Designing a minibinder against a CMP/dCMP-type deaminase domain

The chemical problem at this site was to cover a patch of leucine, isoleucine and aromatic side chains while accommodating the acidic and basic groups around it. Burying nonpolar surface is favorable, but burying a charge without a partner is costly. The target was a CMP/dCMP-type deaminase domain-containing protein from Candidatus Roizmanbacteria, and the binder had 63 residues. All structures and binding effects here were computed, not measured, and may be mistaken.

Target sequence: MDGKNVTDANLDLLFLYAREIMKLHKIFPYVSFIMKSDVIIARGYNRERETFDLTNQDQVVSIRAAQKTLDTSSLKGYSLLSFFEPTILAFDVSLWSGITDFHWCINSKSFPASYNPMSYGVTDYAKAHPGEITIKPGLREKEALTLVEIAQKQKYQI

Starting binder: MKIEDLSPKARKAYDEAIEKEKEEAKENGEDSGLSSGTLIDLVMYVHNNYDADSARQVIKALA

Structure prediction before any mutation:
């Protein structure tokens, strides 16, 4: 299944959002978009600490926002654009919603989550299940990692 | 880049997005101009309702 390509503008907006969230909340830039084609219909940032709810990962927050905006549970035909590779939890929520097109900037191996009891990732799933999902990893990864380095230097919260 | 440097199309898009933010604030009982929106919401509006070039200009002007 070949989804629509993520545009440079989509990535520019994702980086803008990442920088805004870092400034506003002093957290690492866990942000994502739900898209139809190149249109961004929902956004989310990591609210786990804010809500005391470990399921409020940025991708889950984005999916919930999209479902609310669309007044439906199905996101079939929509794409996930994420700053970080989703955890298995966020990935599974995405699959349950019908999303099969995944794009991200930072691979989990490049910056592993500090609290993730699973060592299995989306790339491992894709390898084991060829043709079931589409992934486009590593989009602007070097640039994305410079934002992570800033968050690390400033001792922002995960 | 500054707001005055925006192309005519990008400036129209920006002004429309600002007005939408003001209308949204008014509906929520706020009178602060950008009470409910963030920079990302303004730029998303420009991107989704106009075009990518206008959105990128606004990003450069505001970021």
């Amino acid at each position: 299944m070949d989804g629509k390509n993520v545009t440079d503008a989509n990535l520019d907006l994702l980086f803008l959002y990442a920088r805004e969230i870092m400034k506003l909340h002093k957290i690492f830039p866990y942000v994502s978009f739900i898209m139809k084609s190149d249109v961004i219909i929902a956004r989310g940032y990591n609210r786990e600490r804010e809500t005391f709810d470990l399921t409020n990962q940025d991708q889950v927050v984005s999916i919930r926002a999209a479902q609310k905006t669309l007044d439906t549970s199905s996101l079939k035909g929509y794409s996930l654009l994420s700053f970080f590779e989703p955890t298995i939890l966020a990935f599974d929520v995405s699959l349950w919603s019908g999303i099969t097109d995944f794009h991200w900037c930072i691979n989990s191996k490049s910056f592993p989550a500090s609290y993730n009891p699973m060592s299995y990732g989306v790339t491992d799933y894709a390898k084991a299940h060829p043709g079931e999902i589409t992934i486009k990893p590593g989009l602007r990864e070097k640039e994305a990692l410079t934002l992570v380095e800033i968050a690390q230097k400033q001792k922002y919260q995960i | 880049m500054k707001i005055e440097d925006l192309s005519p199309k990008a400036r129209k898009a920006y002004d429309e997005a600002i007005e939408k933010e003001k209308e949204e604030a008014k509906e929520n009982g706020e009178d602060s101009g950008l009470s409910s929106g963030t920079l990302i919401d303004l730029v998303m509006y420009v991107h989704n309702n106009y075009d990518a070039d206008s959105a990128r200009q606004v990003i450069k002007a505001l970021a």

Each step edited the binder and was compared with the running best, initially the starting design.

1. The first step combined p.Leu39Met, p.Asp41Glu and p.Ala52Met. In helix 2, Leu39 had packed on target Leu16 and made a backbone hydrogen bond to Glu20, while Asp41 paired with target Arg43. Ala52, in helix 3, had grazed target Ala9. Carrying these edits, the binder was predicted to be greatly impaired in binding. No reliable pose emerged, so the cause was unclear.

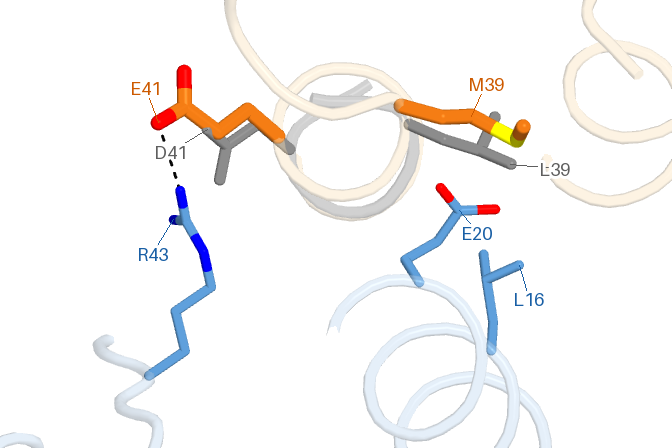
Edits p.Leu39Met and p.Asp41Glu, with old side chains gray, new ones orange, and target Leu16, Glu20 and Arg43 blue. The close-ups each come from a single predicted structure, whose polar contacts are dashed; the discussion ignores those that don't recur across predictions.

2. Next came p.Met44Asn, p.Asn48Lys and p.Ile59Phe. Met44 had touched target Leu13 and Ile40; Asn48 had touched target Val39 and hydrogen-bonded to the target's Ile40 backbone; Ile59, in helix 3, had rested on target Asp12, Leu13 and Leu16. In their presence, modelled binding appeared sharply diminished. The pose was uncertain, and lost packing, a lost hydrogen bond or crowding could each have contributed.

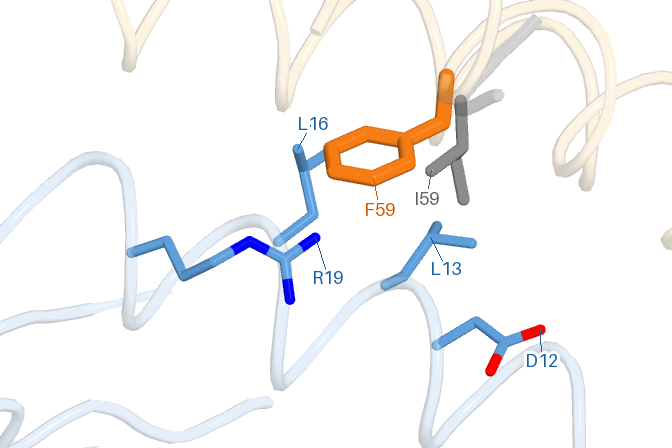
Edit p.Ile59Phe, overlaid on the earlier pose, with target Asp12, Leu13, Leu16 and Arg19.

3. The edit p.Ile40Asn replaced a helix 2 residue that lay against target Leu13, Tyr17, Glu20, Phe33 and Arg43, with a backbone hydrogen bond to Glu20. It greatly weakened predicted binding, leaving no dependable pose. A polar amide probably suited this largely nonpolar spot poorly.

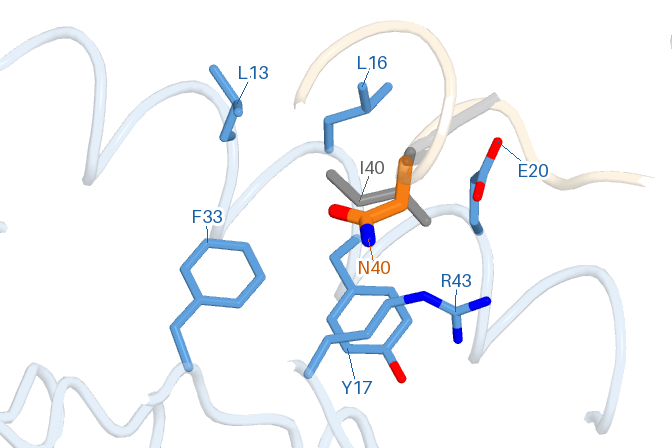
Edit p.Ile40Asn, overlaid on the earlier pose, with target Leu13, Leu16, Tyr17, Glu20, Phe33 and Arg43.

4. This step joined p.Ile40Ala, p.Asn48Asp and p.Ala52Leu, altering the central isoleucine, the amide bonded to the target's backbone and the alanine near target Ala9. Carrying them, the binder was predicted to be severely impaired, with no trustworthy pose. Alanine may have left a cavity, and aspartate cannot donate a side-chain hydrogen bond, but neither effect was isolated.

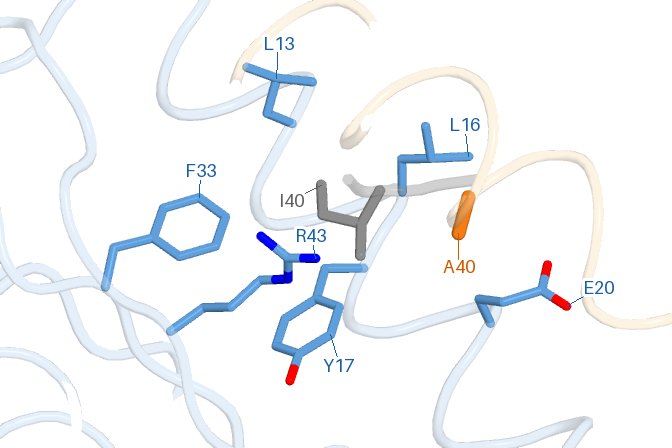
Edit p.Ile40Ala with target Leu13, Leu16, Tyr17, Glu20, Phe33 and Arg43.

5. The edits were p.Asp41Leu, p.Ala55Gly and p.Ile59Phe. Asp41 had paired with target Arg43, Ala55 in helix 3 had brushed target Leu13, and Ile59 had covered target Asp12, Leu13 and Leu16. Computed binding appeared much diminished, and the pose was unresolved. Leucine cannot form a salt bridge, glycine loosens helices and phenylalanine adds bulk, so any might have been responsible.

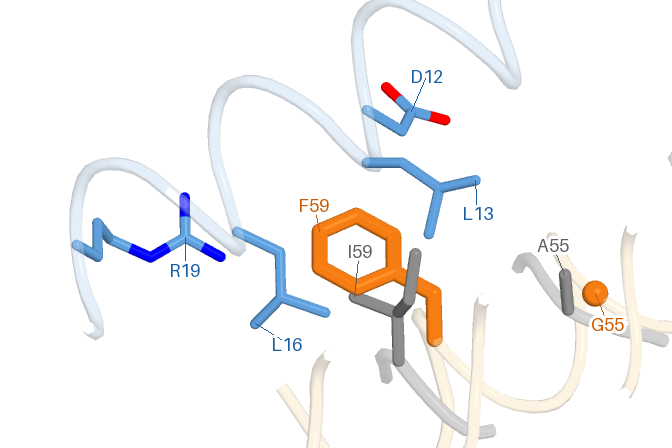
Edits p.Ile59Phe and p.Ala55Gly with target Asp12, Leu13, Leu16 and Arg19.

6. The edit p.Ala55Leu enlarged the residue that had brushed target Leu13. It weakened predicted binding. Leu55 packed on Leu13, and binder Met44 and His47 gained contacts, but binder Leu39 lost both of its interactions and binder Ile40 left Leu13. The extra bulk seemed to shift helix 2.

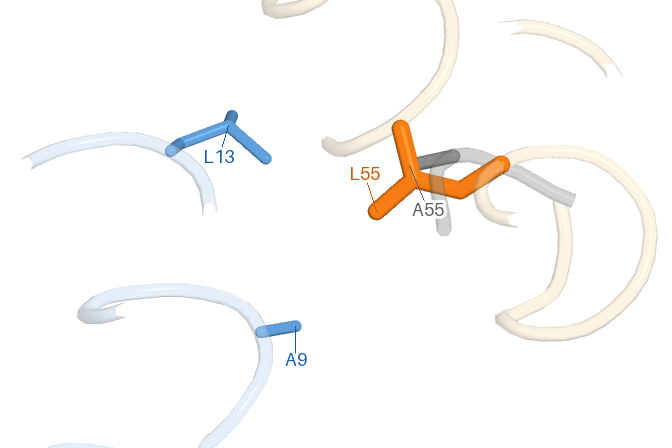
Edit p.Ala55Leu with target Ala9 and Leu13.

7. The edit p.Leu39Ile changed the branching of the residue that touched target Leu16 and bonded to Glu20. Carrying it, the binder was essentially unchanged in predicted binding, and the edit was not kept. Ile39 made the same contacts, suggesting that either isomer fitted.

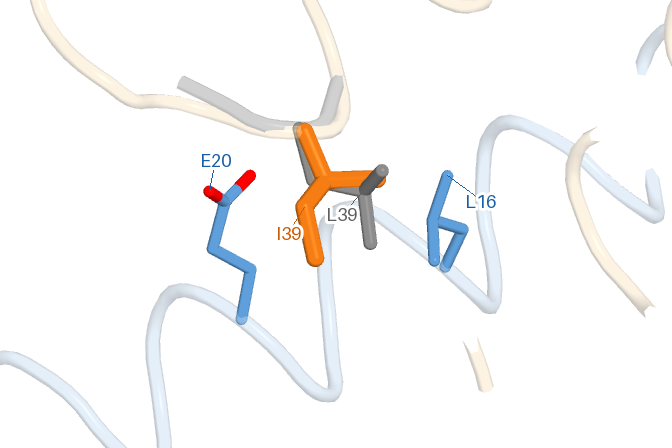
Edit p.Leu39Ile with target Leu16 and Glu20.

8. This step brought p.Ile40Tyr, p.Met44Tyr and p.Arg56Tyr. Binder Ile40 and Met44 had flanked target Leu13, while Arg56, in helix 3, had formed a salt bridge with target Asp12. In their presence, modelled binding appeared greatly diminished. No convincing pose was found; oversized rings and the lost charge were plausible causes.

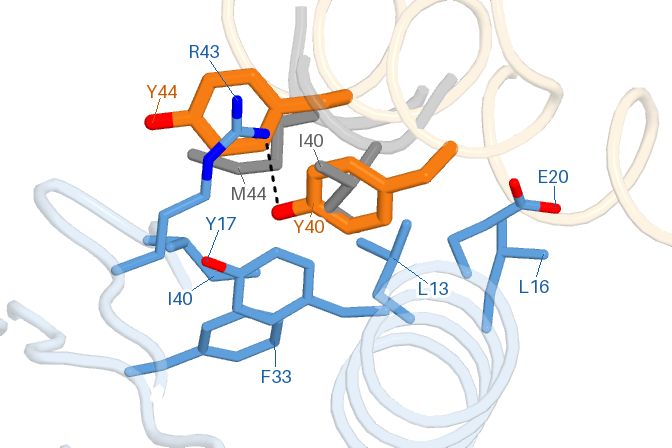
Edits p.Ile40Tyr and p.Met44Tyr with target Leu13, Leu16, Tyr17, Glu20, Phe33, Ile40 and Arg43.

9. The edit p.Met44Ile replaced the flexible helix 2 side chain lying on target Leu13 and Ile40. It improved predicted binding and entered the running best. Ile44 packed on target Phe33 and Ile40, and the binder's own Ile40 reached target Leu16. A compact, branched hydrocarbon probably fitted the target's strands more snugly.

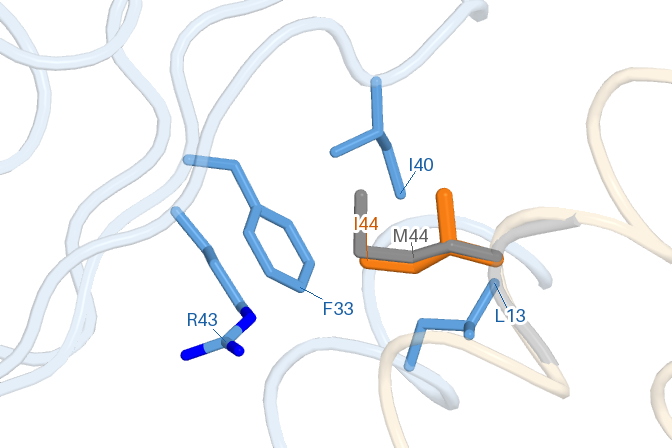
Edit p.Met44Ile with target Leu13, Phe33, Ile40 and Arg43.

10. Next came p.Ile40Leu, p.Val43Ile and p.Ala52Pro. Binder Ile40 had touched target Leu13, Leu16, Tyr17, Glu20 and Arg43; Val43 had packed on both leucines; Ala52 had grazed target Ala9. Carrying these edits, the binder was predicted to be greatly impaired. Pro52 packed on Ala9, but Leu40 lost Leu13 and Glu20, and Ile43 only skimmed the leucines. Despite gains elsewhere, the core apparently loosened, through no identifiable single edit.

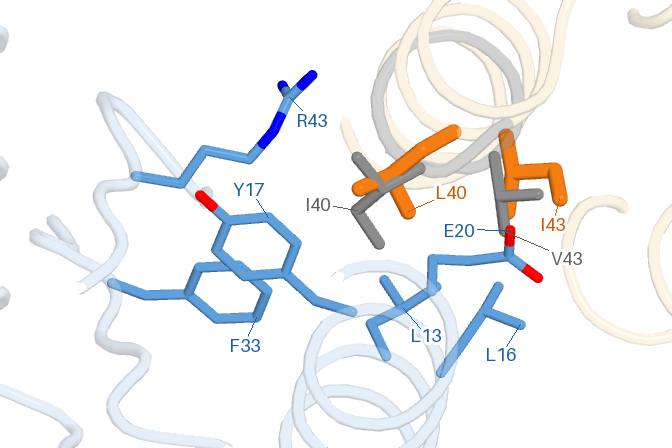
Edits p.Ile40Leu and p.Val43Ile with target Leu13, Leu16, Tyr17, Glu20, Phe33 and Arg43.

11. The edit p.His47Asn changed a helix 2 residue that had packed on target Leu13. In its presence, computed binding appeared enhanced, and it was carried forward. Asn47 kept that contact and hydrogen-bonded to target Asn10 and the Asp38 backbone, while binder Arg56 gained a salt bridge with target Asp8. The small amide likely suited this polar rim, outweighing the loss of binder Ile40's bond to Glu20 and Ile59's contact with Leu16.

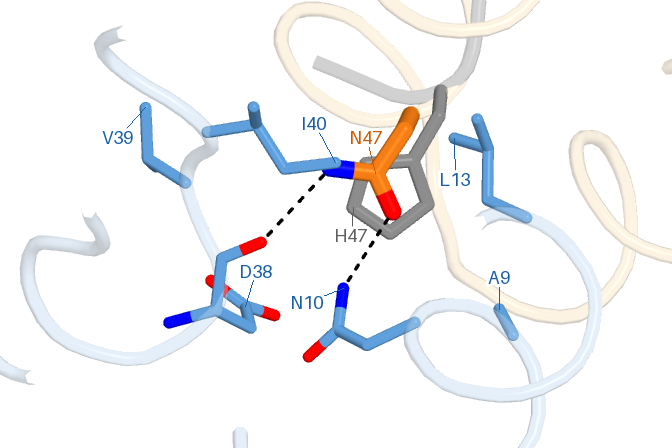
Edit p.His47Asn with target Ala9, Asn10, Leu13, Asp38, Val39 and Ile40.

12. This step combined p.Glu24Lys, p.Leu39Ile and p.Val43Ile. Glu24, in helix 1, had no lasting target contact, Leu39 now lay on target Glu20, and Val43 touched target Leu13 and Leu16. The set improved predicted binding, and all three were kept. Lys24 and Ile39 made no persistent contact, Ile43 retained only Leu13, and binder Ser36 packed on Glu20. Binder Ile44 and Asn47 came off Leu13, so the contacts did not explain the gain.

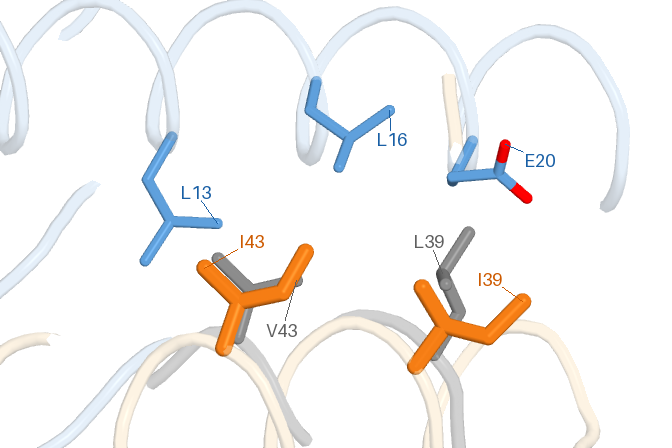
Edits p.Val43Ile and p.Leu39Ile with target Leu13, Leu16 and Glu20.

13. The edits were p.Gly37Ala, p.Ile43Leu and p.Ala63Glu. Gly37, in helix 2, had grazed target Arg43, Ile43 had packed on target Leu13, and the terminal Ala63 had brushed target Leu16. Carrying them, the binder was impaired in predicted binding. Ala37 still only grazed Arg43, Leu43 added Leu16, and Glu63 paired with target Arg19. These added contacts left the decline unexplained.

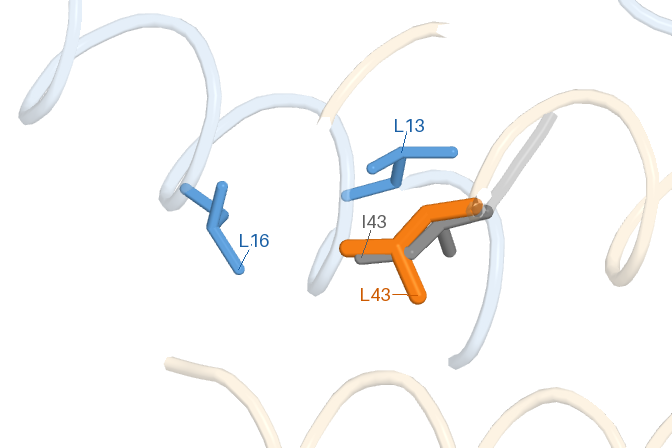
Edit p.Ile43Leu with target Leu13 and Leu16.

14. Then came p.Ile40Leu, p.Arg56Phe and p.Ala63Gly. Binder Ile40 had rested on target Leu16 and Tyr17; Arg56 had touched target Ala9 and paired with Asp8 and Asp12, though close to the like-charged Arg140; Ala63 had brushed target Leu16. Modelled binding appeared sharply diminished. Leu40 added target Arg43, but Phe56 hardly met the target, Gly63 lost contact, and binder Ser36 left Glu20. The missing salt bridges were a likely factor, although p.Ile40Leu had also featured in step 10.

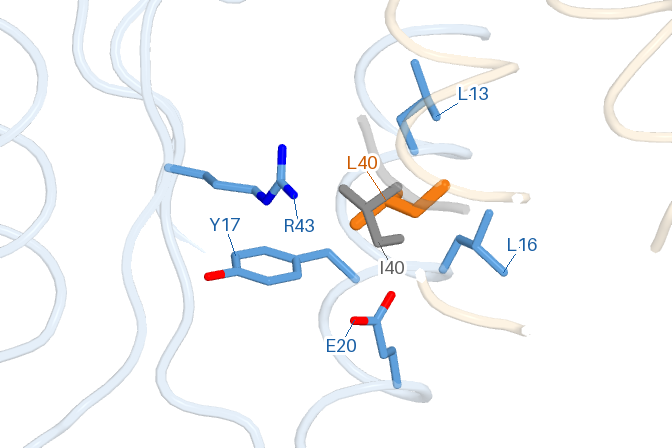
Edit p.Ile40Leu with target Leu13, Leu16, Tyr17, Glu20 and Arg43.

15. The edit p.Ile59Leu altered the helix 3 residue lying on target Asp12 and Leu13. It weakened predicted binding. Leu59 kept both contacts and added Leu16, so the contacts offered no explanation; isoleucine's shape may simply have fitted better.

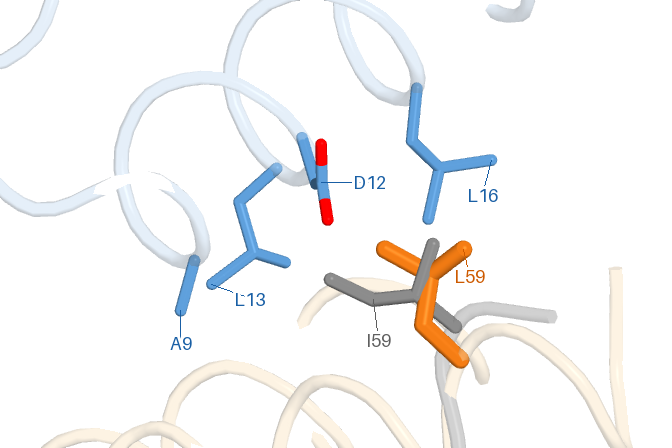
Edit p.Ile59Leu with target Ala9, Asp12, Leu13 and Leu16.

16. The edit p.Gly37Met placed a long side chain where glycine had grazed target Arg43. Carrying it, the binder was about unchanged in predicted binding, and the running best stood. Met37 reached target Tyr17, Ile21 and Leu24, but the cost of ordering a flexible chain perhaps offset that packing.

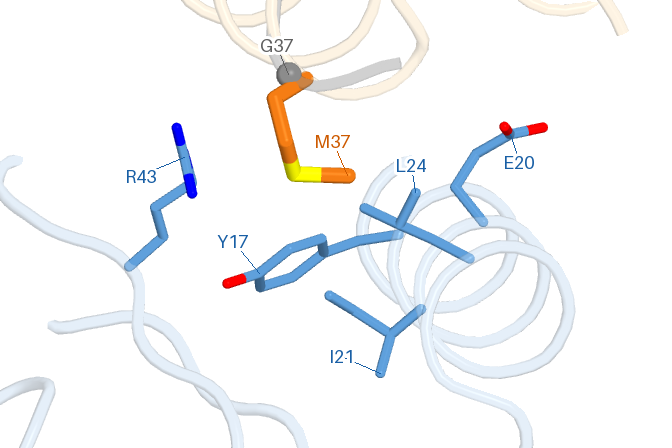
Edit p.Gly37Met with target Tyr17, Glu20, Ile21, Leu24 and Arg43.

17. This step joined p.Ile18Leu, p.Lys20Arg and p.Gly37Met. Ile18 and Lys20, in helix 1, had no lasting target contact, and Gly37 had grazed target Arg43. In their presence, computed binding appeared enhanced, and all were kept. Met37 packed on target Tyr17, Ile21, Leu24 and now Arg43, while Leu18 and Arg20 stayed off the interface. Since methionine alone had made little difference, the helix 1 edits may have helped indirectly, perhaps by steadying the fold.

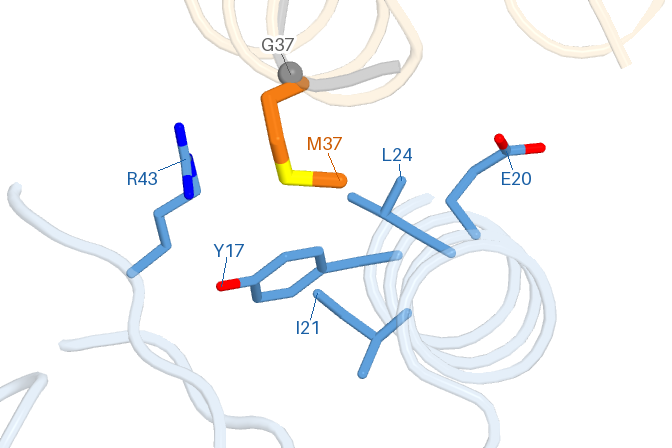
Edit p.Gly37Met with target Tyr17, Glu20, Ile21, Leu24 and Arg43.

The overall best design carried p.Ile18Leu, p.Lys20Arg, p.Glu24Lys, p.Gly37Met, p.Leu39Ile, p.Val43Ile, p.Met44Ile and p.His47Asn. It was predicted to bind far better than the start, with a confidently modelled interface.

Final binder: MKIEDLSPKARKAYDEALEREKEKAKENGEDSGLSSMTIIDLIIYVNNNYDADSARQVIKALA

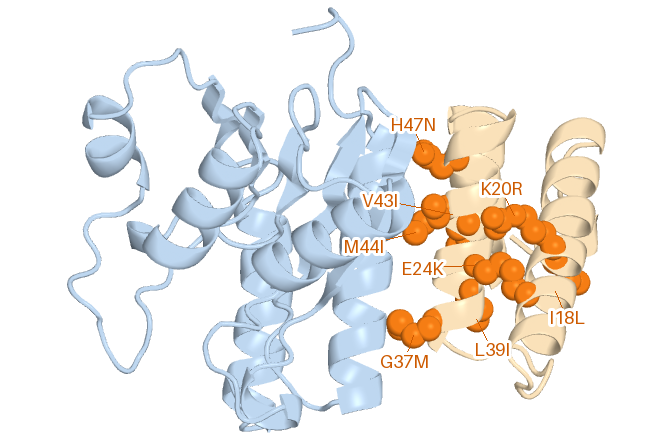
The final complex, with the target pale blue, the binder pale orange and side chains that differ from the start as orange spheres.

The predictions favored a core of isoleucines at binder positions 40, 43, 44 and 59, covering target Leu13, Leu16, Tyr17 and Ile40. Single edits supported the choices at 40, 44 and 59. Methionine at 37 extended the core toward target Ile21 and Leu24, but helped only alongside other edits.

Around that core, the favored design placed polar partners: binder Ser36 for target Glu20, Asp41 for Arg43, Arg56 for Asp12, and Asn47 and Asn48 for Asn10 and the target backbone at Asp38 and Ile40. Of these, only Asn47 was tested alone. The predictions argued against a polar residue at binder position 40, a bulky one at 55 and leucine at 59. Less directly, they discouraged aromatic rings in the core and removal of either salt bridge. Additional contacts alone did not reliably improve predicted binding.